# A helical minibinder against a chlorite dismutase family protein

The starting design is a 70-residue minibinder with three helices, all of which touch its target, a chlorite dismutase family protein from Undibacterium.

Target sequence: MKNFYSFVGSDVGLWNVTNQNTIVGSALESVQRIEVINSPLNKLTEQGVWALQGFTSNVRYANRNEIVKLQAAQEGLNRNASVCAALIPIKKNAQWWAMSQDERRSIFEEQSHHTEIGLGYLPEIARQLHHSRDLGEQFDFITWFEFAPEHTELFNQLLAQLRATKEWQFVDREIDIRLEKKA

Starting binder sequence: HSEETLEEEVARKMARVILMMIIADFRRATGREVTPEQEERLAALIRRYVEDDDDDDDAVNRQMRAILDQ

This is the structural model for those sequences.
């Protein structure tokens, strides 16, 4: 399944954890490495301290401009210079999920400008959003970011801007996991 | 009933979420509801998209549009 991703926290994997910070809510157990697996986990052979699972989709009913924006956000993934990454799992509270989809859309984009903010950091900060809630997982969304080391402060600005929005008032768990690729 | 593999269960959950997002986006963009026939065709298209590792996203988006924009 090309659109399914598993993020395994343990002592093995390409990505070294350089910092793991609980922004809000309960923590995840600290780990030394993250392994990114482009498939569901095999439960009998999983070796992690914890695992997060999610999926993405590039199939959306959207106008051409919106589709170009979605594609642009993902085009910067897997660049050789992008030896830094961040894994940001997020859970939204019960109030968020009690709203209608139209109300959530309004807060997400019309009031918070979430997509617009992210676009202002392209091409330097690439991202991929993973849906996780409907898998019965502990987080609702898992976002992967990649960037070159010289863009670390630009990434910090992106997160600060997102965290200041109305949308982020509904986040009740967020972990900020900073990563650096090991040779 | 319950003879699903893990991969089949995951695919089913993914396809349902993607289908619901498309239906919601269509309603928001057009003010119209997806018909039962359109929904059935979308469900089959999205199930193939989720299960087939070689699918081209642009091709699937064009097929989705062909179903909805008739």
């Amino acid at each position: 399944m090309k659109n399914f991703y598993s993020f395994v926290g343990s002592d093995v994997g390409l990505w070294n954890v350089t910092n793991q910070n609980t922004i809000v809510g309960s923590a995840l157990e600290s780990v030394q490495r993250i392994e990114v697996i482009n498939s569901p986990l095999n439960k009998l052979t999983e070796q992690g301290v914890w695992a997060l699972q999610g999926f993405t989709s590039n199939v959306r009913y959207a106008n051409r401009n919106e589709i170009v924006k979605l594609q642009a956000a993902q085009e910067g993934l897997n660049r050789n210079a992008s030896v830094c990454a961040a894994l940001i799992p997020i859970k939204k509270n019960a109030q968020w999920w009690a709203m209608s989809q139209d109300e959530r859309r309004s807060i997400f984009e019309e009031q918070s400008h979430h997509t617009e903010i992210g676009l202002g950091y392209l091409p330097e900060i690439a991202r991929q959003l993973h849906h996780s809630r409907d898998l019965g997982e502990q987080f609702d969304f898992i976002t992967w970011f990649e960037f070159a080391p010289e863009h670390t402060e630009l990434f910090n600005q992106l997160l600060a801007q997102l965290r200041a929005t109305k949308e982020w008032q509904f986040v009740d768990r967020e972990i900020d996991i900073r990563l650096e690729k090991k040779a | 009933h319950s003879e699903e593999t893990l991969e089949e269960e995951v695919a089913r959950k993914m396809a349902r979420v993607i289908l619901m997002m498309i239906i919601a986006d269509f309603r928001r963009a057009t003010g119209r509801e997806v018909t039962p026939e359109q929904e059935e065709r979308l469900a089959a298209l999205i199930r193939r998209y989720v299960e087939d590792d070689d699918d081209d996203d642009d091709a699937v988006n064009r097929q989705m549009r062909a179903i909805l924009d008739q």

Binder helix 1 runs from the target's N-terminus, across the strand residues F4, F55 and H131, to Q101 and R105. Helices 2 and 3 meet the target loop from N58 to A62, where the target's Y61 is surrounded by side chains from helices 1 and 3. The binder loop before helix 3 hydrogen-bonds to the target's M1 and K2.

All structures here are computed, and every statement about binding is a prediction from those models rather than a measurement. Each step changes the binder and is compared with the parent sequence, the best design up to that point.

## Helix 1 near the target's R60, Y61 and Q101

Step 1, D25E/T30I, is predicted to be neutral. The longer E25 keeps the salt bridge to the target's R60 and adds a hydrogen bond to the backbone of Y61, while I30 rests against that tyrosine as T30 does. The chemistry is largely conserved, and the parent sequence stays.

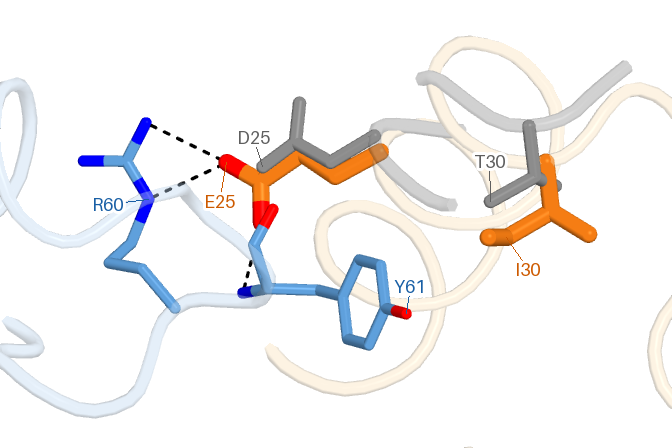
D25E/T30I beside the target's R60 and Y61, with old side chains in gray, new ones in orange and target residues in blue. These views use one predicted model apiece and draw its polar contacts as dashes; only those that persist from model to model count as bonds in the text.

Step 2, V10S/D25F/D57E, underperforms badly in silico and is dropped. The variant has no reliable placement on the target, so only the old contacts can guide us. Serine offers less nonpolar surface than V10 to the target's M1 and F4, phenylalanine cannot form a salt bridge with R60, and glutamate lengthens the acid paired with K2. Any of these could contribute.

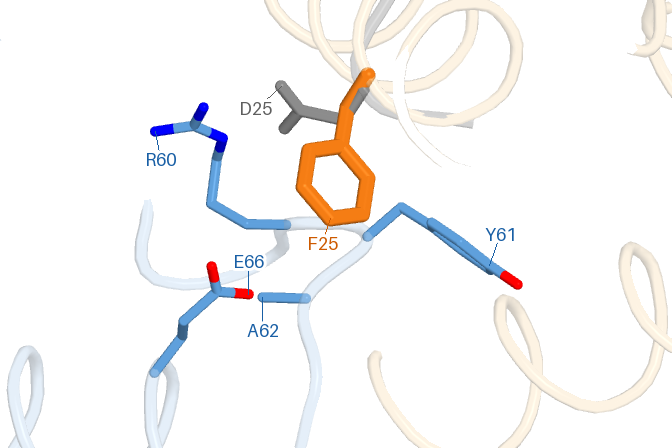
D25F, laid onto the parent's pose, near the target's R60, Y61, A62 and E66.

With A15S/A24D in step 3, the modelled interaction gets stronger. Position 15 has no steady target contact before or after, and D24 lies against the target's Q101 as alanine did. Nearby, binder M21 gains contact with the target's R60 and D25 bonds to the backbone of Y61, although E7 loses the target's M1. A small shift in seating may be responsible, but neither change is tested alone. Both enter the parent sequence.

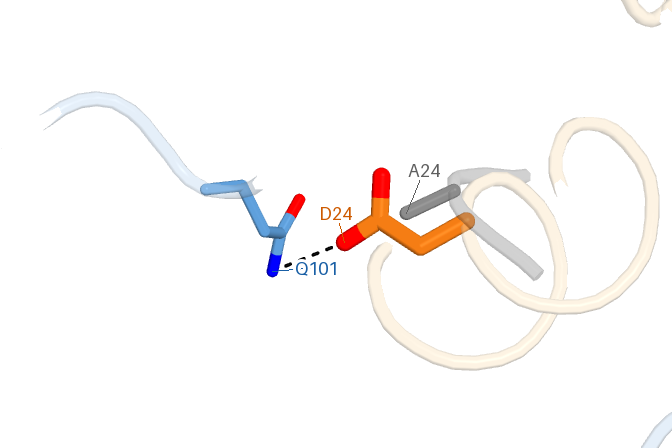
A24D next to the target's Q101.

## The binder loop and helix 3

Step 4, F26L/D53E/M64Q, is expected to reduce affinity and is not kept. Binder D53 hydrogen-bonds to the backbone of the target's M1 and K2, whereas E53 makes no steady contact, perhaps because the extra carbon misplaces its carboxylate. L26 and Q64 still touch the target's Y61, and Q64 bonds to the backbone of R60. However, the binder gives up an aromatic ring and a nonpolar methionine beside that tyrosine, which could also matter.

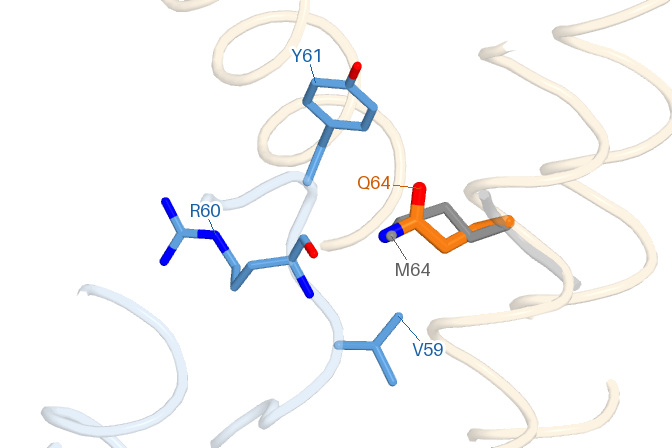
M64Q beside the target's V59, R60 and Y61.

In step 5, D56E/D57Y/D69N is predicted to be deleterious, and the parent sequence stands. Y57 still touches the target's N58 but loses the aspartate's hydrogen bond to it and the salt bridge to K2. N69 only grazes the target's Y61, to which D69 is hydrogen-bonded. Position 56 has no steady contact in either form, so the lost polar bonds are the likelier explanation.

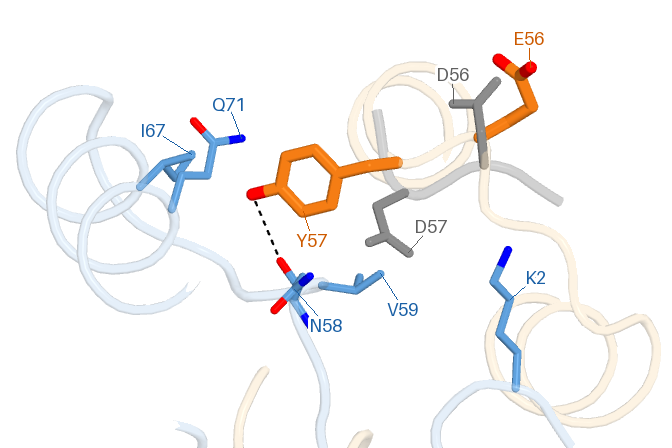
D57Y and D56E, with the target's K2, N58, V59, I67 and Q71.

## Helix 1 across the target's strands

Step 6, L6K/V10A/L68Y, is expected to reduce affinity sharply and is discarded. No dependable pose emerges. In the parent sequence, L6 touches the target's N42, V10 sits among its M1, F4 and P40, and L68 meets its Y61. Adding a charge, shrinking a nonpolar side chain and introducing a bulky ring could each disturb the fit.

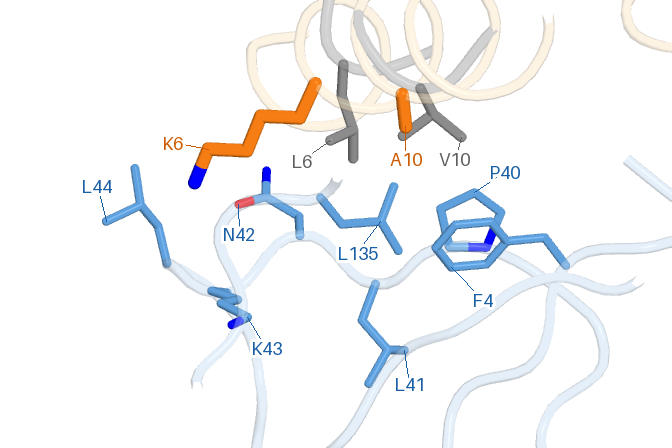
V10A and L6K, laid onto the parent's pose, near target residues including F4, P40, N42 and L135.

Step 7, E7L/V17A/M21W, outperforms the parent sequence in silico. Where E7 only brushed the target's M1, L7 finds a nonpolar partner in P40. A17 keeps the valine's contacts with the target's F55 and D134. W21 retains the target's R60 and H131 and also reaches F55 and S57. The smaller residue at 17 may make room for the large ring one turn away, but the individual contributions are unresolved. All three changes are carried forward.

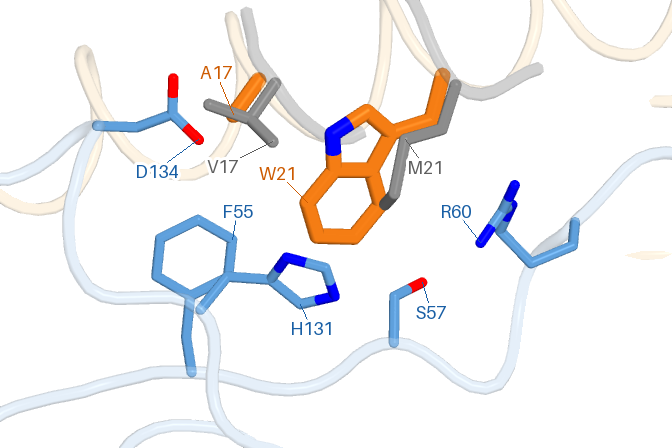
M21W and V17A against the target's F55, S57, R60, H131 and D134.

## Contacts around the target's V59, R105 and P40

V60T, in step 8, leaves predicted affinity about where it was and is not adopted. Threonine has nearly the shape of valine and keeps the contact with the target's V59, so this spot appears to tolerate a hydroxyl group.

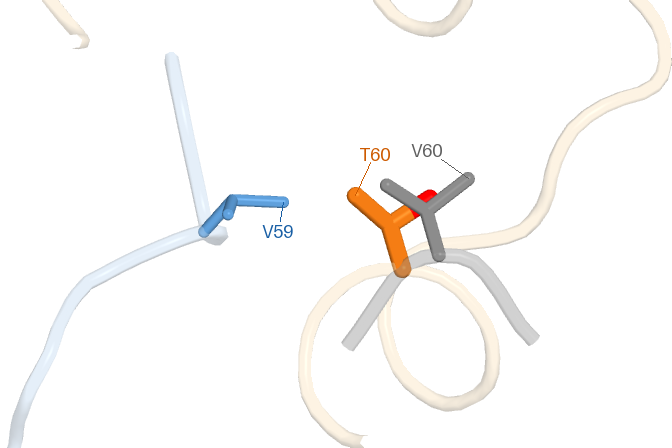
V60T beside the target's V59.

Step 9, K13L/R28S/R32K, is also predicted to be neutral. In the parent sequence, R28 forms a salt bridge with the target's E66 but lies close to the like-charged R105. S28 trades this for hydrogen bonds to the target's D102 and R105, and binder D25 gains a salt bridge to R105 while losing its bond to the Y61 backbone. These effects may cancel. L13 touches the target's L135 as lysine does, and position 32 stays out of steady contact. The parent sequence is retained.

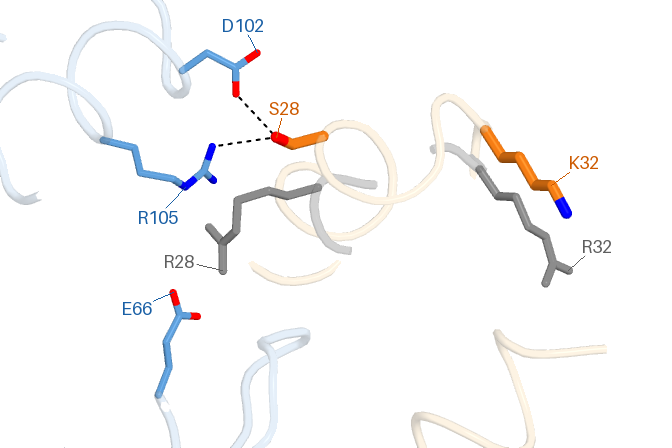
R28S and R32K, with the target's E66, D102 and R105.

The changes in step 10 are V10S/W21D, and the modelled interaction gets weaker. D21 holds none of the tryptophan's contacts with the target's F55, S57, R60 and H131. A short acid is probably poor cover for this partly aromatic surface, even with an arginine nearby. S10 still meets the target's F4, exchanging M1 for P40, so the pose can survive serine here, though it may share the cost. Neither change is kept.

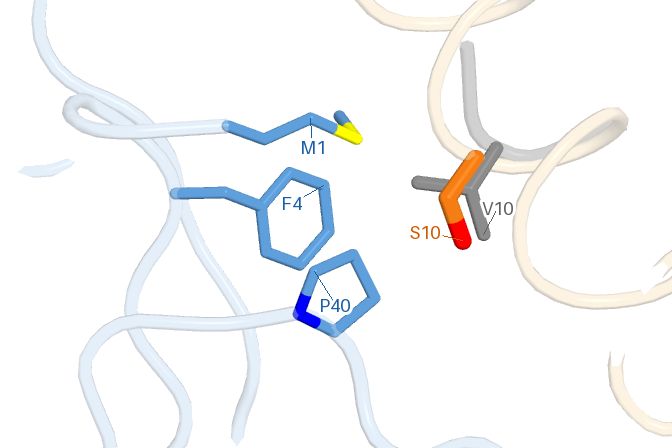
V10S near the target's M1, F4 and P40.

Step 11, R28A, makes no appreciable difference in silico and is left out. Alanine gives up the salt bridge to the target's E66 and the close approach to R105. Together with step 9, this suggests that the arginine contributes little overall, perhaps because attraction and repulsion offset each other.

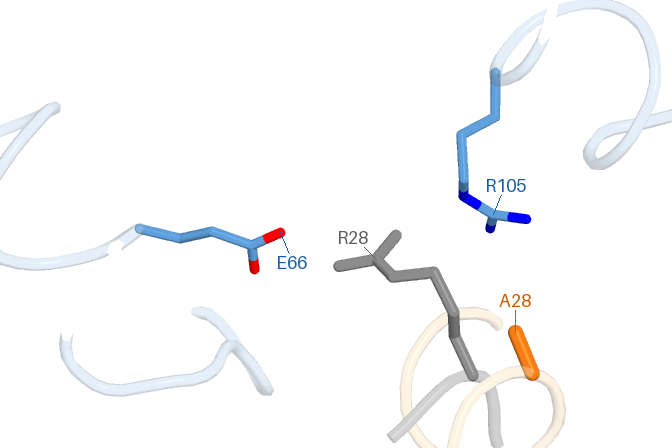
R28A near the target's E66 and R105.

For L7Y/L68A in step 12, the prediction is again neutral, and the parent sequence stays. Y7 keeps the target's P40 and adds M1, while A68 still reaches the target's Y61, although binder T30 loses it. Either both positions tolerate a change in size, or a gain at one hides a loss at the other.

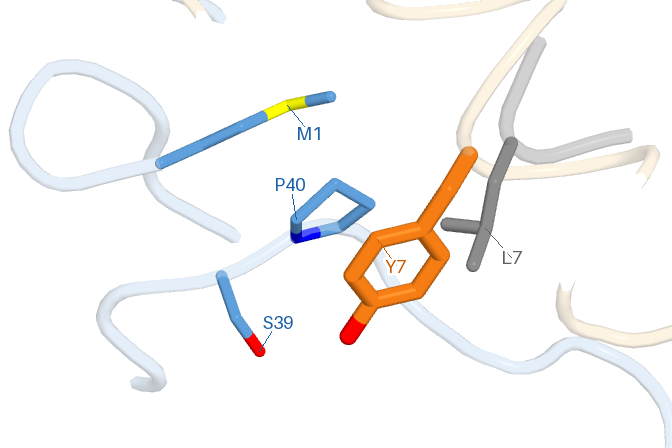
L7Y beside the target's M1, S39 and P40.

## The target's F55 and neighbouring loop

Step 13, M14L, is predicted to be strongly deleterious and is rejected. Binder M14 lies against the target's N3 and F55, whereas leucine touches F4 and F55. Elsewhere, binder K13 loses the target's L135 and Y49 loses its bond to the N58 backbone, though some new contacts form. This modest reshuffling does not fully explain so large an effect. Plausibly, slender, flexible methionine fits a space that branched leucine cannot fill in the same way. Similar hydrophobicity does not guarantee a similar fit.

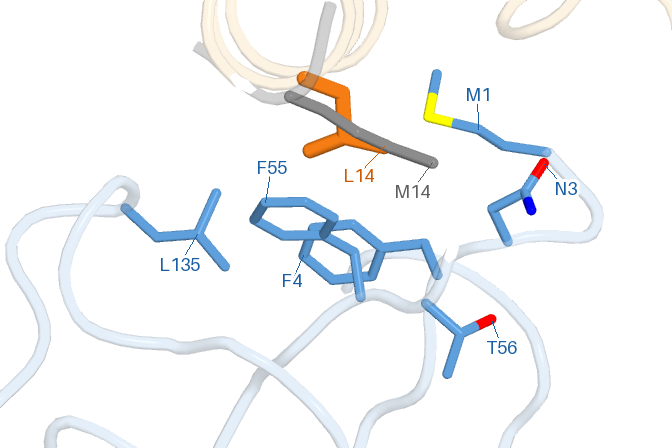
M14L among the target's M1, N3, F4, F55, T56 and L135.

In step 14, W21M/R65F performs on a par with the parent sequence in silico and does not replace it. M21 keeps the target's R60 and H131 but loses F55 and S57. F65 stays against the target's Y61 without the arginine's hydrogen bond to the A62 backbone. Unless F65 compensates, methionine serves about as well as tryptophan, which cautions against crediting step 7 to W21 alone.

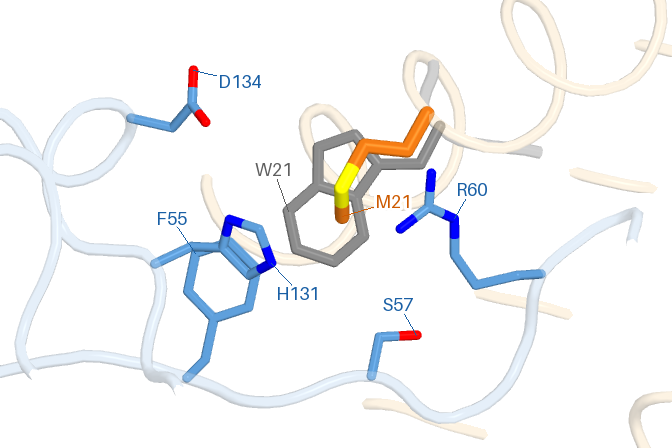
W21M facing the target's F55, S57, R60, H131 and D134.

With F26V/I46P/N61G in step 15, the modelled interaction gets much weaker, and the variant is set aside. Its position on the target is too uncertain to read contacts from. Glycine removes the binder N61 side chain, which bonds to the backbone of the target's N58 and R60, and valine removes the F26 ring from beside the target's Y61. I46 has little target contact, but proline there could disrupt helix 2, so the problem may lie in the fold as well as the interface.

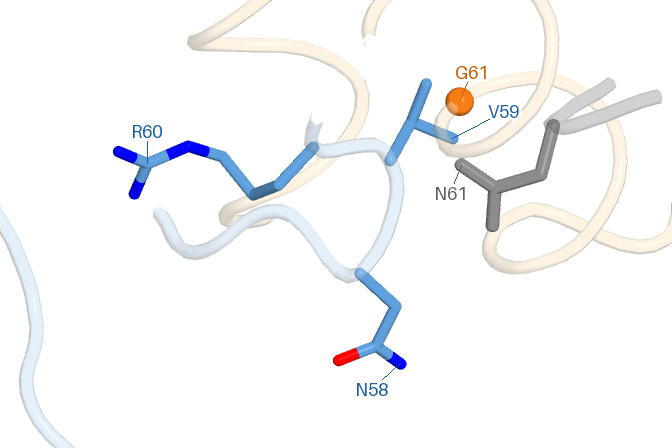
N61G, laid onto the parent's pose, beside the target's N58, V59 and R60.

## The rim of the interface and the target's K2

Step 16, E3G/K13L/R28S, is expected to leave affinity essentially unchanged and is not carried forward. G3 loses the glutamate's hydrogen bond to the target's N42, which suggests that this peripheral bond is dispensable. The rest resembles step 9: L13 stays against the target's L135, S28 bonds to R105, and binder D25 gains a salt bridge to that arginine.

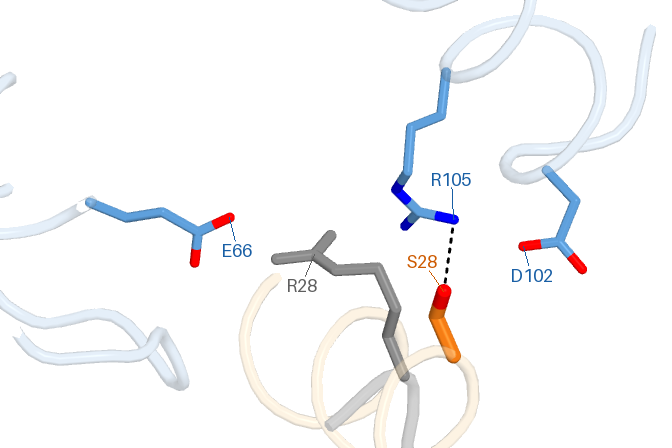
R28S with the target's E66, D102 and R105.

Step 17, D55I, is expected to enhance affinity and joins the parent sequence. Binder position 55 hydrogen-bonds to the target's K2 through its backbone both before and after, and no new contact explains the gain. Isoleucine may restrain the loop or ease repulsion in a run of aspartates. Binder R28 also loses its salt bridge to the target's E66, another sign that this pair matters little.

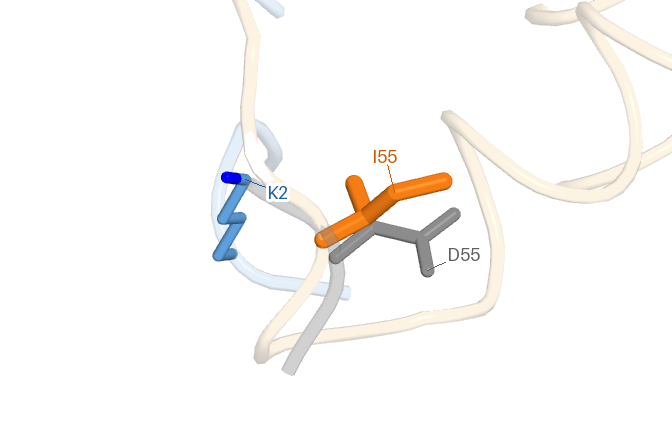
D55I beside the target's K2.

## The resulting interface

The best design overall carries E7L/A15S/V17A/M21W/A24D/D55I, from steps 3, 7 and 17. It far outperforms the starting design in silico, and its interface is predicted with confidence.

Final binder sequence: HSEETLLEEVARKMSRAILMWIIDDFRRATGREVTPEQEERLAALIRRYVEDDDIDDDAVNRQMRAILDQ

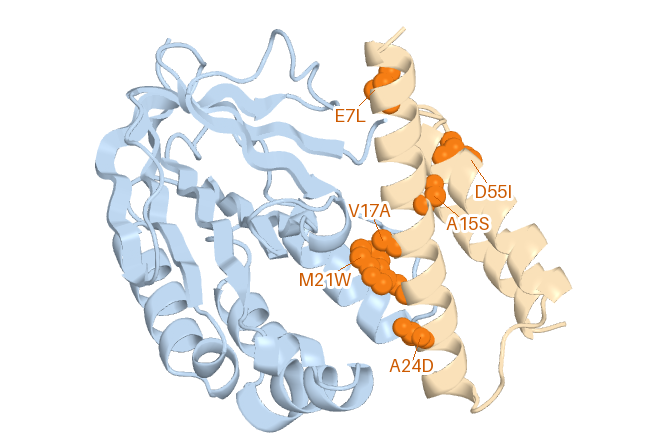
The final complex, with the target in pale blue, the binder in pale orange and the side chains that differ from the start as orange spheres.

## What the target asks of a binder

The predictions favor a mostly nonpolar face on helix 1, laid across the target's P40, F4, F55 and H131. The clearest requirement is methionine at binder position 14, where even leucine fares much worse. Position 21 suits tryptophan or methionine, alongside alanine at 17, and position 7 accepts leucine or tyrosine. Valine is the safer choice at 10, since every variant that shrinks it underperforms, although always with other changes.

Around this face, the models favor keeping specific polar partners: aspartate or glutamate at binder position 25 for the target's R60, binder D53 and D57 for the target's N-terminus and N58, and binder N61 for the backbone of the target loop. Binder F26, M64 and D69 are worth keeping around the target's Y61. These preferences come from combined changes and are less certain individually. Isoleucine is preferred over aspartate at binder position 55, on direct evidence, and S15 with D24 is favored as a pair.

Binder positions 3, 13, 28 and 60 appear tolerant of the substitutions tried. The predictions argue against leucine at 14 and, more tentatively, against a short acid at 21, aromatic rings in place of the acids at 25 and 57, and proline or glycine in the helices that meet the target loop.